# Substitutions Across Two Helices: A Minibinder on a LysR-Family Regulator

The target is a transcriptional regulator of the LysR family, from Bacillota; the sequence shown may be one domain of it.

Target sequence: MDFSSLRALCVVIDCGSISKAARKLFVSQPSLSVKIRDLESHFQTTLLERTNKGIRPTEAGLMVYQHAQKMLSLEESIERKLDKTKSQEQQLTVGTSTTLGDYALPCTVYNFQEKYPHYKILLEITDSEQVINMVLDQRVELGLIEGPISAEMREKLRQEGIKTRRVATSELIVVVPYNEYWQNIDSISMEKEFTSLPLVIRKKGSGIRTTLEMALHKYGLSLDHLNVVLELNTTNAMVAAVEANKGVTLLPEMAIRKELHYKTLKKITIENVTLRHHFTTLYYPGKSEKEVHSIFLNFLHSRERGFC

The starting minibinder, our first parent sequence: MSEKEKQFRKKMFKIFKYELEDQVDSFIDSVLNGDGEMSFEEFIDRLEKIVRETIEDFKELVEYEKQ

Here is the predicted structure of the unmutated complex.
């Protein structure tokens, strides 16, 4: 067993096809099949199965895949840490959730690079769950997430030596189309009105979704009690659906400032409910090997950060 | 009170301890690394806000984790 065989397994699973994986890896299909068989012999179990729709992992294959991704990430981390080039020492990769990544951090990065023109900040934008995993796997050097962190995940972050720091506080607002029906409605009840609305939500792993789920729990409710009509994975898709009168959604106000200004969307509230939505920095405490890590972390939490 | 409830409470109190430490330590470190412009009144107001927000986060987390 070696990293080459683990990488081969991961690419086959990601592609769902041995032939596509062989092309991506620049090897013959027979050579790739041998690598997979050797790995299965090492673990004394099958890792892949054929289905009507292609290749997929077995239960054992999924477990090996998940651990192999971590092992490969640690291999890359070793190579990065041994790379002492000036370019690498002056570069920082930051994982970020979509709200900050799309609507706040671009201005922060601009202001930072204006003040520190020798440094480069790279943003990797995804959902909060993926950012947490990227920090745990050491794929990014700093993480910014939105929404609550479960008790289980807080314990895991602490065990790994990762600290949290609140970077901003906001709330989710209810977003409706700007039309004759909604123009005279500024608030609605939770139990009688909100639960019956055609709701557009984010996919699992989004901090926006987690904030909603936690707030519903206070009322003995879950998503199963709501009229969910769509699950979408971008803010732009949610905005488009609401503007087309296909439902209502929940978003931080910073994500829809233009739509509020041009009156294509309207914000309303839920009576006696505040949907608190937090933005949190995840970082390893102490001195990083890179100077830019400490400098950017301090800048992000300073008055100079300049969110958009 | 059951042993399960005692263990749940202890777990949650540890989480609160670590979260409060993280928020307070990071705030105070930023004040100490600054240029001394923050008044005592502003320091106290900001600290009270941090503690209040951390308590509110903890209330929400406890309620959610009880399920």
């Amino acid at each position: 067993m070696d990293f080459s065989s683990l990488r081969a397994l991961c690419v086959v699973i990601d592609c769902g096809s041995i032939s596509k994986a062989a092309r991506k890896l620049f090897v013959s299909q027979p050579s790739l099949s041998v690598k997979i068989r050797d790995l299965e012999s090492h673990f004394q179990t099958t890792l892949l199965e054929r289905t009507n729709k292609g290749i997929r992992p077995t239960e054992a294959g999924l477990m090996v895949y998940q651990h192999a991704q971590k092992m490969l990430s640690l291999e890359e981390s070793i190579e990065r840490k041994l790379d002492k080039t000036k370019s690498q020492e002056q570069q920082l990769t930051v994982g970020t959730s979509t709200t900050l990544g799309d609507y706040a951090l671009p201005c922060t990065v601009y202001n930072f690079q204006e003040k520190y023109p020798h440094y480069k900040i790279l943003l990797e934008i995804t959902d909060s769950e993926q950012v947490i995993n990227m920090v745990l796997d050491q794929r990014v050097e700093l993480g910014l997430i939105e929404g609550p962190i479960s008790a289980e995940m807080r314990e895991k972050l602490r065990q790994e030596g990762i600290k949290t720091r609140r970077v901003a506080t906001s709330e989710l607002i209810v977003v409706v189309p700007y039309n004759e029906y909604w123009q005279n409605i500024d608030s609605i009840s939770m139990e009688k009105e909100f639960t019956s609305l055609p709701l557009v939500i984010r996919k699992k792993g989004s901090g926006i979704r987690t904030t909603l789920e936690m707030a519903l729990h206070k009322y003995g409710l879950s998503l199963d009690h709501l009229n969910v009509v769509l699950e979408l994975n971008t803010t732009n898709a949610m905005v488009a659906a609401v503007e087309a009168n296909k439902g209502v959604t929940l978003l931080p106000e910073m994500a829809i400032r233009k739509e509020l200004h041009y009156k294509t969307l309207k914000k309303i509230t839920i009576e006696n409910v505040t949907l608190r939505h937090h933005f949190t920095t995840l970082y390893y405490p102490g001195k990083s090997e890179k100077e830019v890590h400490s400098i950017f972390l301090n800048f992000l939490h300073s008055r100079e950060r300049g969110f958009c | 009170m059951s042993e399960k409830e005692k263990q749940f409470r202890k777990k949650m109190f540890k989480i609160f301890k670590y979260e409060l430490e993280d928020q307070v330590d990071s705030f105070i470190d930023s004040v100490l690394n600054g240029d001394g412009e923050m008044s005592f009144e502003e320091f106290i107001d900001r600290l009270e806000k941090i503690v209040r927000e951390t308590i509110e986060d903890f209330k929400e987390l406890v309620e959610y984790e009880k399920q």

Every structure and every outcome here is a structure prediction model's view of the interface; none of it was measured in a laboratory.

## M12F and E65W

The first design carried M12F in the binder's first helix and E65W near the end of its second. Following M12F and E65W, binding to the target was predicted to be strongly reduced, so the parent sequence stayed as it was. In the parent, M12 only grazed the target's A151, while E65 rested against A151 and hydrogen-bonded to its backbone. The variant had no reliably predicted placement, so its new contacts can't be read. One plausible factor is that tryptophan lacks the carboxylate that E65 offered, though the pair was never separated.

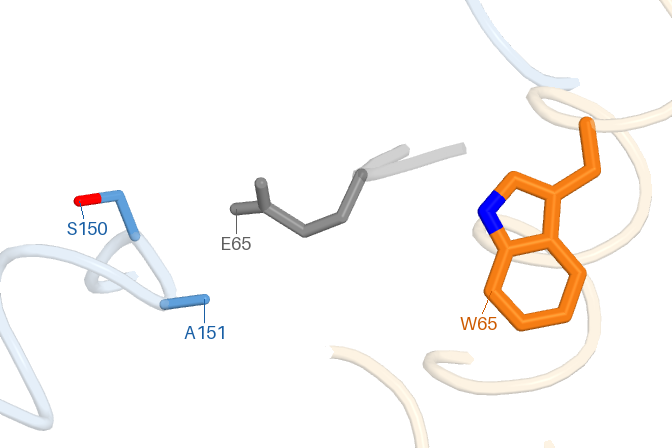
Close-up of E65W, laid onto the earlier design's pose, with the old side chain in gray, the new one in orange and the target's S150 and A151 in blue. In every panel, a dashed line is a polar contact in that particular model; some don't hold up in repeat predictions, and the text doesn't count them.

## D22V and E63A

Next came D22V in the first helix and E63A in the second. Following D22V and E63A, the complex with the target was predicted to be less stable, and the parent was kept. D22 had lain against the target's K163 and hydrogen-bonded to the backbone of T164; E63 had made only slight contact with H217. Again the model gave no dependable interface for the variant. Valine has neither charge nor a polar side-chain group, which probably suited the surroundings of K163 poorly.

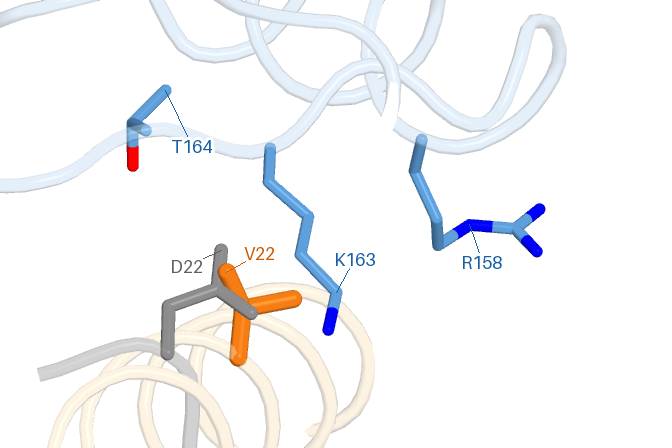
Close-up of D22V, with the target's R158, K163 and T164.

## Q23L and S26T

This design changed two neighbors on the first helix, Q23L and S26T. Given Q23L and S26T, the model would expect binding that is greatly diminished; the parent did not change. Q23 had hydrogen-bonded to the backbone of the target's T164 and R166 and rested on R165. S26 had touched R165 too, with a hydrogen bond of its own. The variant's pose was too uncertain to show what replaced those contacts. Leucine cannot form the side-chain hydrogen bonds that glutamine made, a likely part of the loss, but S26T may have contributed.

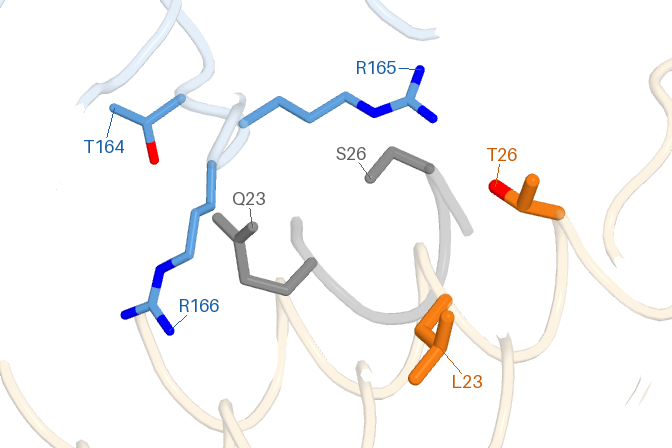
Close-up of Q23L and S26T, laid onto the earlier design's pose, with the target's T164, R165 and R166.

## E37Y and Q67T

Here the substitutions sat in loops: E37Y between the helices and Q67T at the very end of the chain. Introducing E37Y and Q67T into the binder decreased its predicted affinity for the target, and the parent was retained. Residue 37 had no lasting contact with the target before or after. Q67 had lain against the target's H217, whereas T67 scarcely reached it, perhaps because threonine is shorter. Away from both sites, S26 lost its hydrogen bond to R165. These are modest changes, and they don't fully account for the result.

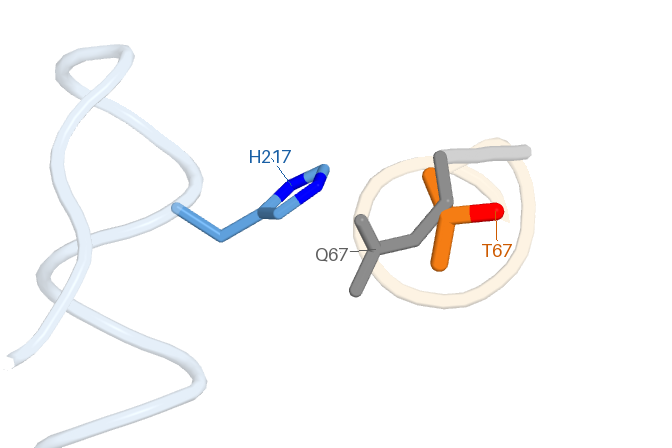
Close-up of Q67T, with the target's H217.

## E53Q and Y64H

Both of these substitutions, E53Q and Y64H, fell on the second helix. The predicted affinity of the E53Q, Y64H variant, set against the parent sequence, came out far behind, so neither went forward. E53 had formed a salt bridge with the target's R166 and lain along it; Y64 had covered M214 and H217. No trustworthy arrangement was predicted for the variant. Glutamine is close to glutamate in size but carries no charge, so a lost salt bridge may be part of the story. The share belonging to Y64H is unknown.

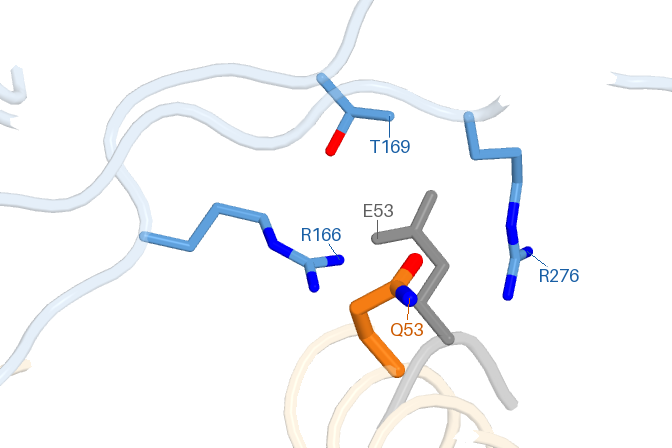
Close-up of E53Q, with the target's R166, T169 and R276.

## M12A and E37L

Position 12 returned in this design as M12A, alongside E37L in the loop. Following M12A and E37L, binding to the target was predicted to be reduced, leaving the parent in place. A12 lost the slight touch that M12 had made on the target's A151, and L37, like E37, had no steady contact. Elsewhere the picture was mixed. K11 gained a salt bridge with E155, D22 gained one with K163, and E60 came to rest on M214. Against that, D22 lost its hydrogen bond to the backbone of T164, S26 lost its bond to R165, and E60 lost its salt bridge with R276. The contacts alone don't settle why the balance was unfavorable.

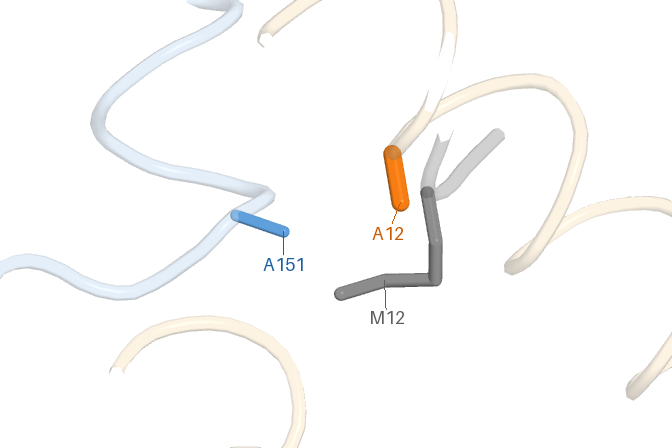
Close-up of M12A, with the target's A151.

## E19W and D22Y

Two acids on the first helix became aromatic here: E19W and D22Y. Following E19W and D22Y, the complex with the target was predicted to be much less stable, and the parent was unchanged. E19 had paired with the target's R154 in a salt bridge and hydrogen-bonded to T164. D22 had met K163 and the backbone of T164. The variant's placement could not be predicted with confidence. The likeliest reason is the removal of two negative charges from a strongly basic patch of the target.

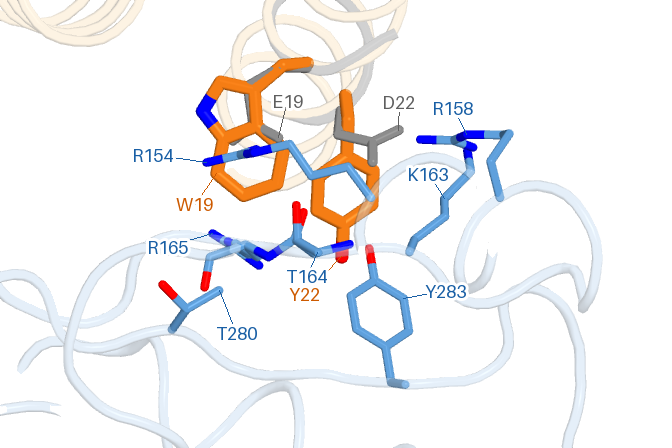
Close-up of E19W and D22Y, laid onto the earlier design's pose, with target residues including R154, R158, K163, T164 and R165.

## K11R and E56I

This design paired K11R on the first helix with E56I on the second. Given K11R and E56I, the model would expect binding that is improved, so both substitutions entered the parent sequence. K11 had rested against the target's E155; R11 did the same and added a salt bridge. E56 had brushed R276, while I56 lay firmly against it. The added pairing of opposite charges at E155 probably helped, though the two substitutions were never tested apart.

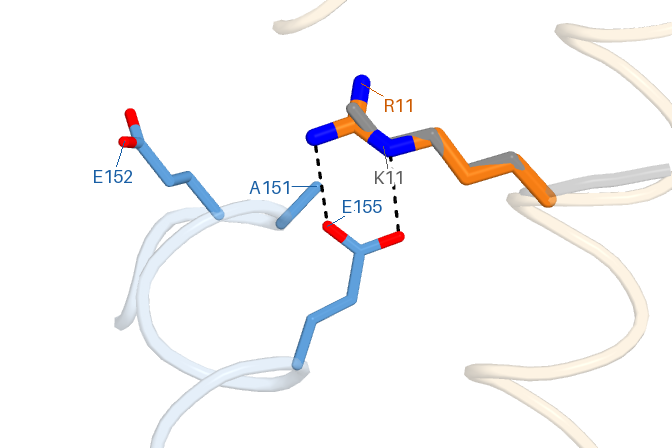
Close-up of K11R, with the target's A151, E152 and E155.

## Y18W and S26G

From that new parent, the next design took Y18W and S26G, both on the first helix. Introducing Y18W and S26G into the binder increased its predicted affinity for the target, and the parent was updated with both. Y18 had lain against the target's R158; W18 covered R158 and E155 together. At position 26, the serine's hydrogen bond and packing against R165 gave way to a hydrogen bond from the glycine's own backbone to the same residue. Tryptophan's larger aromatic surface is a reasonable explanation for the wider contact, but the gain belongs to the pair.

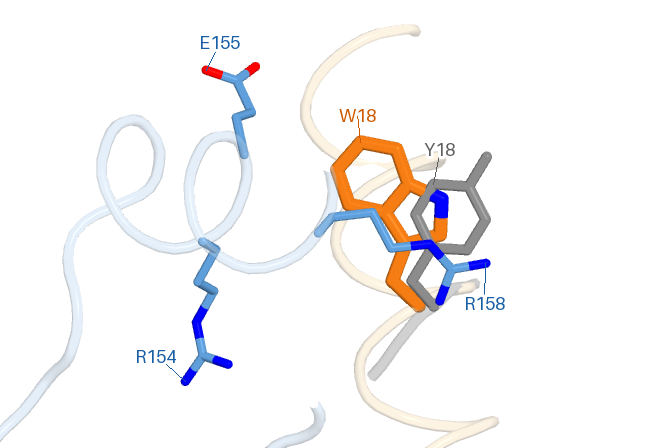
Close-up of Y18W, with the target's R154, E155 and R158.

## S30T and D35P

This design placed S30T near the end of the first helix and D35P in the loop that follows. The predicted affinity of the S30T, D35P variant, set against the parent sequence, came out ahead, and both substitutions were carried forward. S30 had a single hydrogen bond, to the target's R165. T30 kept it, added side-chain and backbone hydrogen bonds to N298, and lay against N298, H301 and S302. D35 had touched nothing steadily, yet P35 settled on F299, S302 and E304. Nearby, D29 gained a hydrogen bond to N298; on the second helix, a hydrogen bond to H278 passed from D57 to E60. The extra nonpolar surface of threonine and proline probably helped.

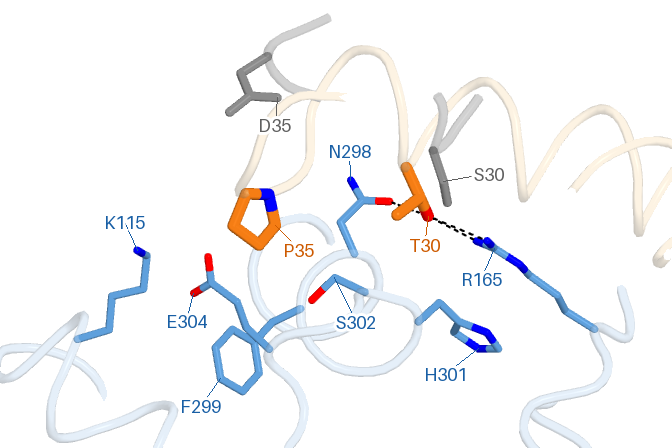
Close-up of S30T and D35P, with target residues including R165, N298, F299, H301, S302 and E304.

## W18L and T30D

Two recently changed positions came up again, as W18L and T30D. Following W18L and T30D, binding to the target was predicted to be reduced, and the parent kept W18 and T30. L18 still met the target's R158, with an added backbone hydrogen bond, but no longer reached E155. D30 gained a salt bridge with R165 and held on to N298, yet lost H301 and S302. D29 also lost its bond to N298, and P35 came away from F299 and S302. The new charge pair apparently did not make up for the lost packing.

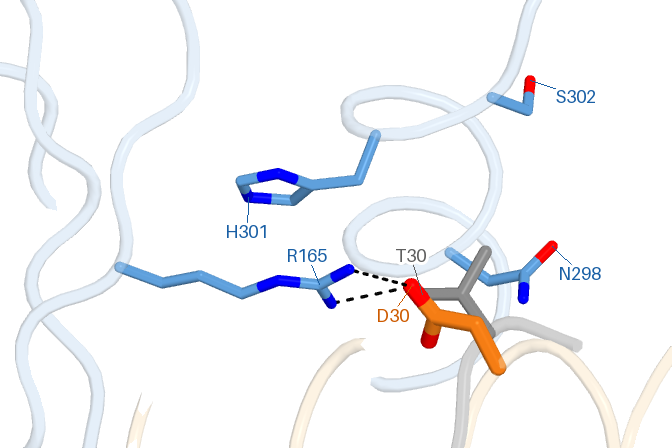
Close-up of T30D, with the target's R165, N298, H301 and S302.

## E60L and L61Y

On the second helix, this design combined E60L with L61Y. Following E60L and L61Y, the complex with the target was predicted to be less stable, so the parent stood. E60 had held the target's R276 through a salt bridge and packing, and hydrogen-bonded to H278. L60 turned up against M214 instead. Y61 gave up its predecessor's packing on S150 for hydrogen bonds to the backbone of I149 and A151. D57 gained contact with H278, and Q23 with R166, but E19 and Q23 both lost hydrogen bonds at T164. Losing the acid opposite R276 is a likely contributor.

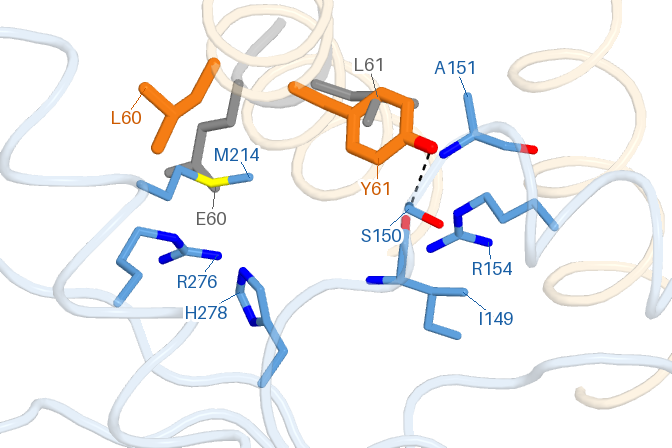
Close-up of E60L and L61Y, with target residues including I149, S150, A151, M214, R276 and H278.

## E21L and D57T

This design joined E21L on the first helix to D57T on the second. Given E21L and D57T, the model would expect binding that is essentially unaltered, and the parent was retained. E21 had only skimmed the target's R158, and L21 made no steady contact. The larger change was at 57, where salt bridges with R166 and R276 gave way to light touches on R154, R166 and H278. Q67 also lost a hydrogen bond to H217. The contacts don't explain why losing two salt bridges cost so little.

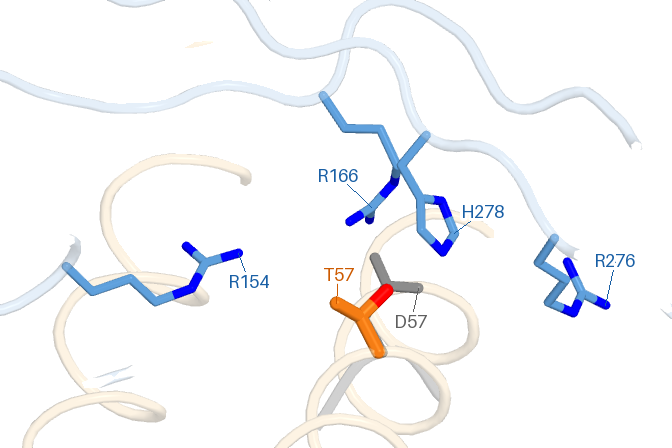
Close-up of D57T, with the target's R154, R166, R276 and H278.

## W18Y and N33Q

W18Y restored the starting residue at position 18, and N33Q altered the end of the first helix. Introducing W18Y and N33Q into the binder decreased its predicted affinity for the target; the parent remained. Y18 kept the target's R158 but let go of E155. Q33 gained a hydrogen bond to N298, where N33 had made only faint contact, but D29 lost its own bond to that residue and P35 lost F299 and S302. Tyrosine's smaller aromatic surface may explain the narrower contact at 18.

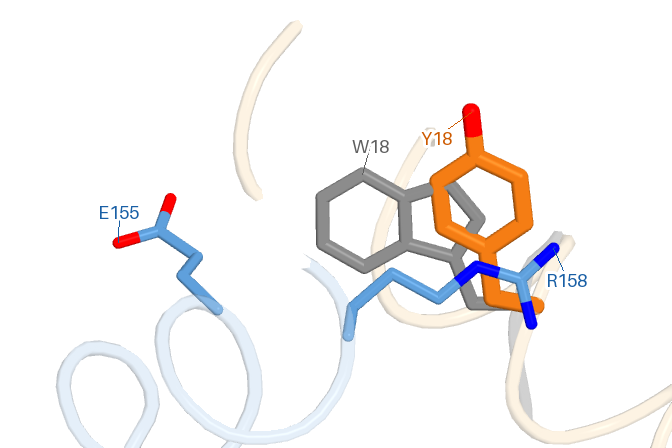
Close-up of W18Y, with the target's E155 and R158.

## E19D and F27I

This first-helix pair was E19D and F27I. The predicted affinity of the E19D, F27I variant, set against the parent sequence, came out about even, so the parent was not replaced. D19 kept the salt bridge with the target's R154 and added one with R166, while giving up packing on R154 and the hydrogen bond to T164. Position 27 just touched R165 either way. R46 gained a hydrogen bond to the backbone of H301, while E60 lost one to H278 and Q67 one to H217. Keeping the negative charge at 19 probably softened the effect.

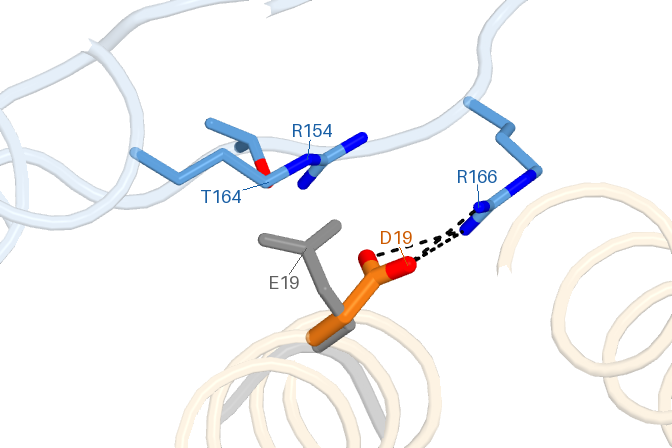
Close-up of E19D, with the target's R154, T164 and R166.

## Q23M and R46W

Q23M revisited the first helix, with R46W on the second. Following Q23M and R46W, binding to the target was predicted to be reduced, and the parent kept both of its residues. M23 held none of the steady contacts Q23 had made with the target's T164, R165 and R166. R46 had sat near R303, a like charge; W46 only skimmed H301, S302 and R303. G36 gained a backbone hydrogen bond to E304, but T54 lost its bond to R166 and Q67 its bond to H217. Methionine's inability to replace glutamine's hydrogen bonds is a probable factor.

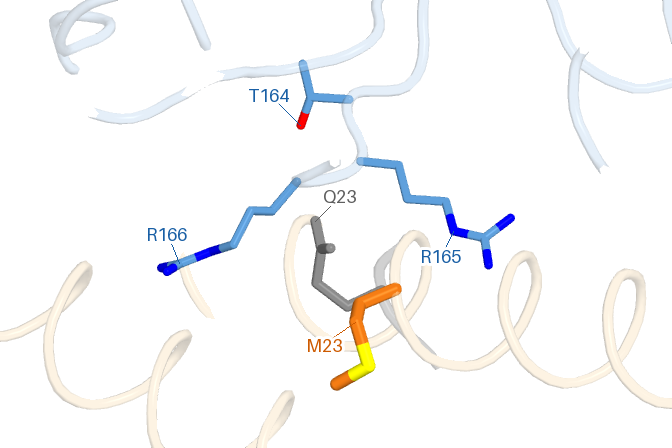
Close-up of Q23M, with the target's T164, R165 and R166.

## W18Y and T30S

The last design put the starting residues back at two positions, W18Y and T30S. Following W18Y and T30S, the complex with the target was predicted to be less stable, and the parent stayed put. Y18 again lost the target's E155. S30 kept its hydrogen bond to R165 but none of threonine's contacts with N298, H301 and S302. D29, P35 and Q67 lost contacts with N298, F299 and H217 respectively. The smaller side chains at both positions probably left less surface in contact.

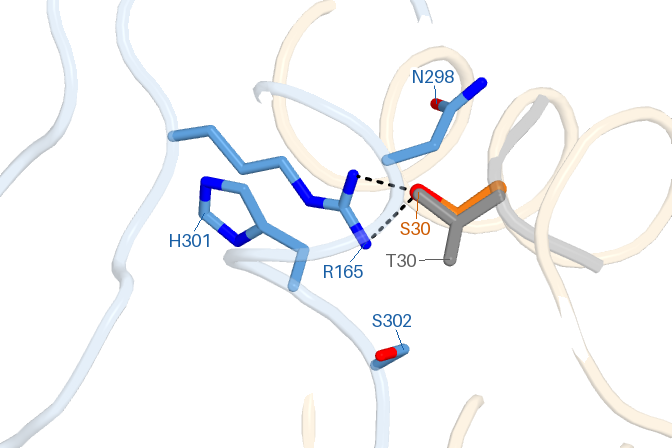
Close-up of T30S, with the target's R165, N298, H301 and S302.

## The overall best

The best design overall was the parent that took in S30T and D35P. It carried K11R, Y18W, S26G, S30T, D35P and E56I, and its predicted improvement over the starting design was large.

Best design: MSEKEKQFRKRMFKIFKWELEDQVDGFIDTVLNGPGEMSFEEFIDRLEKIVRETIIDFKELVEYEKQ

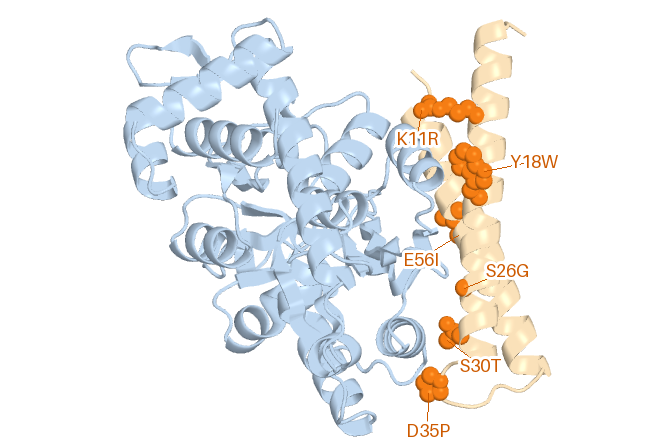
The whole final complex, with the target in pale blue, the binder in pale orange and the side chains that differ from the start as orange spheres.

## What this target wants from a binder

The predictions favor a binder that brings acids to the target's basic surface. On the first helix, E19 and D22 faced R154, K163 and T164. Aspartate served about as well as glutamate at 19, but aromatic or nonpolar replacements at these positions appeared only in weaker designs. On the second helix, E53 and E60 faced R166 and R276, and designs that neutralized either fell behind. D57 is the caution: its salt bridges looked important, yet D57T came out even.

Position 23 favored a polar side chain able to hydrogen-bond along T164 to R166; leucine and methionine both appeared in weaker designs. Position 11 favored a positive charge, preferably arginine, opposite the target's E155. Position 18 favored tryptophan across E155 and R158, with tyrosine and leucine both behind it. Position 26 tolerated glycine beside R165, while threonine there belonged to a much weaker design.

Near the loop, threonine at 30 and proline at 35 favored contact with the stretch from N298 to E304. Serine and aspartate at 30 both fell short, though always alongside a change at 18. On the second helix, I56 against R276, L61 on S150, Y64 over M214 and H217, and E65 at the backbone of A151 were all part of the best predicted interface.

What the predictions advise against is removing an acid from the basic patch without good reason, putting a nonpolar side chain at 23, or trading packing at 30 for charge alone. Since every design changed two residues at once, each of these lessons is a strong hint at most, and single substitutions would be the way to test them.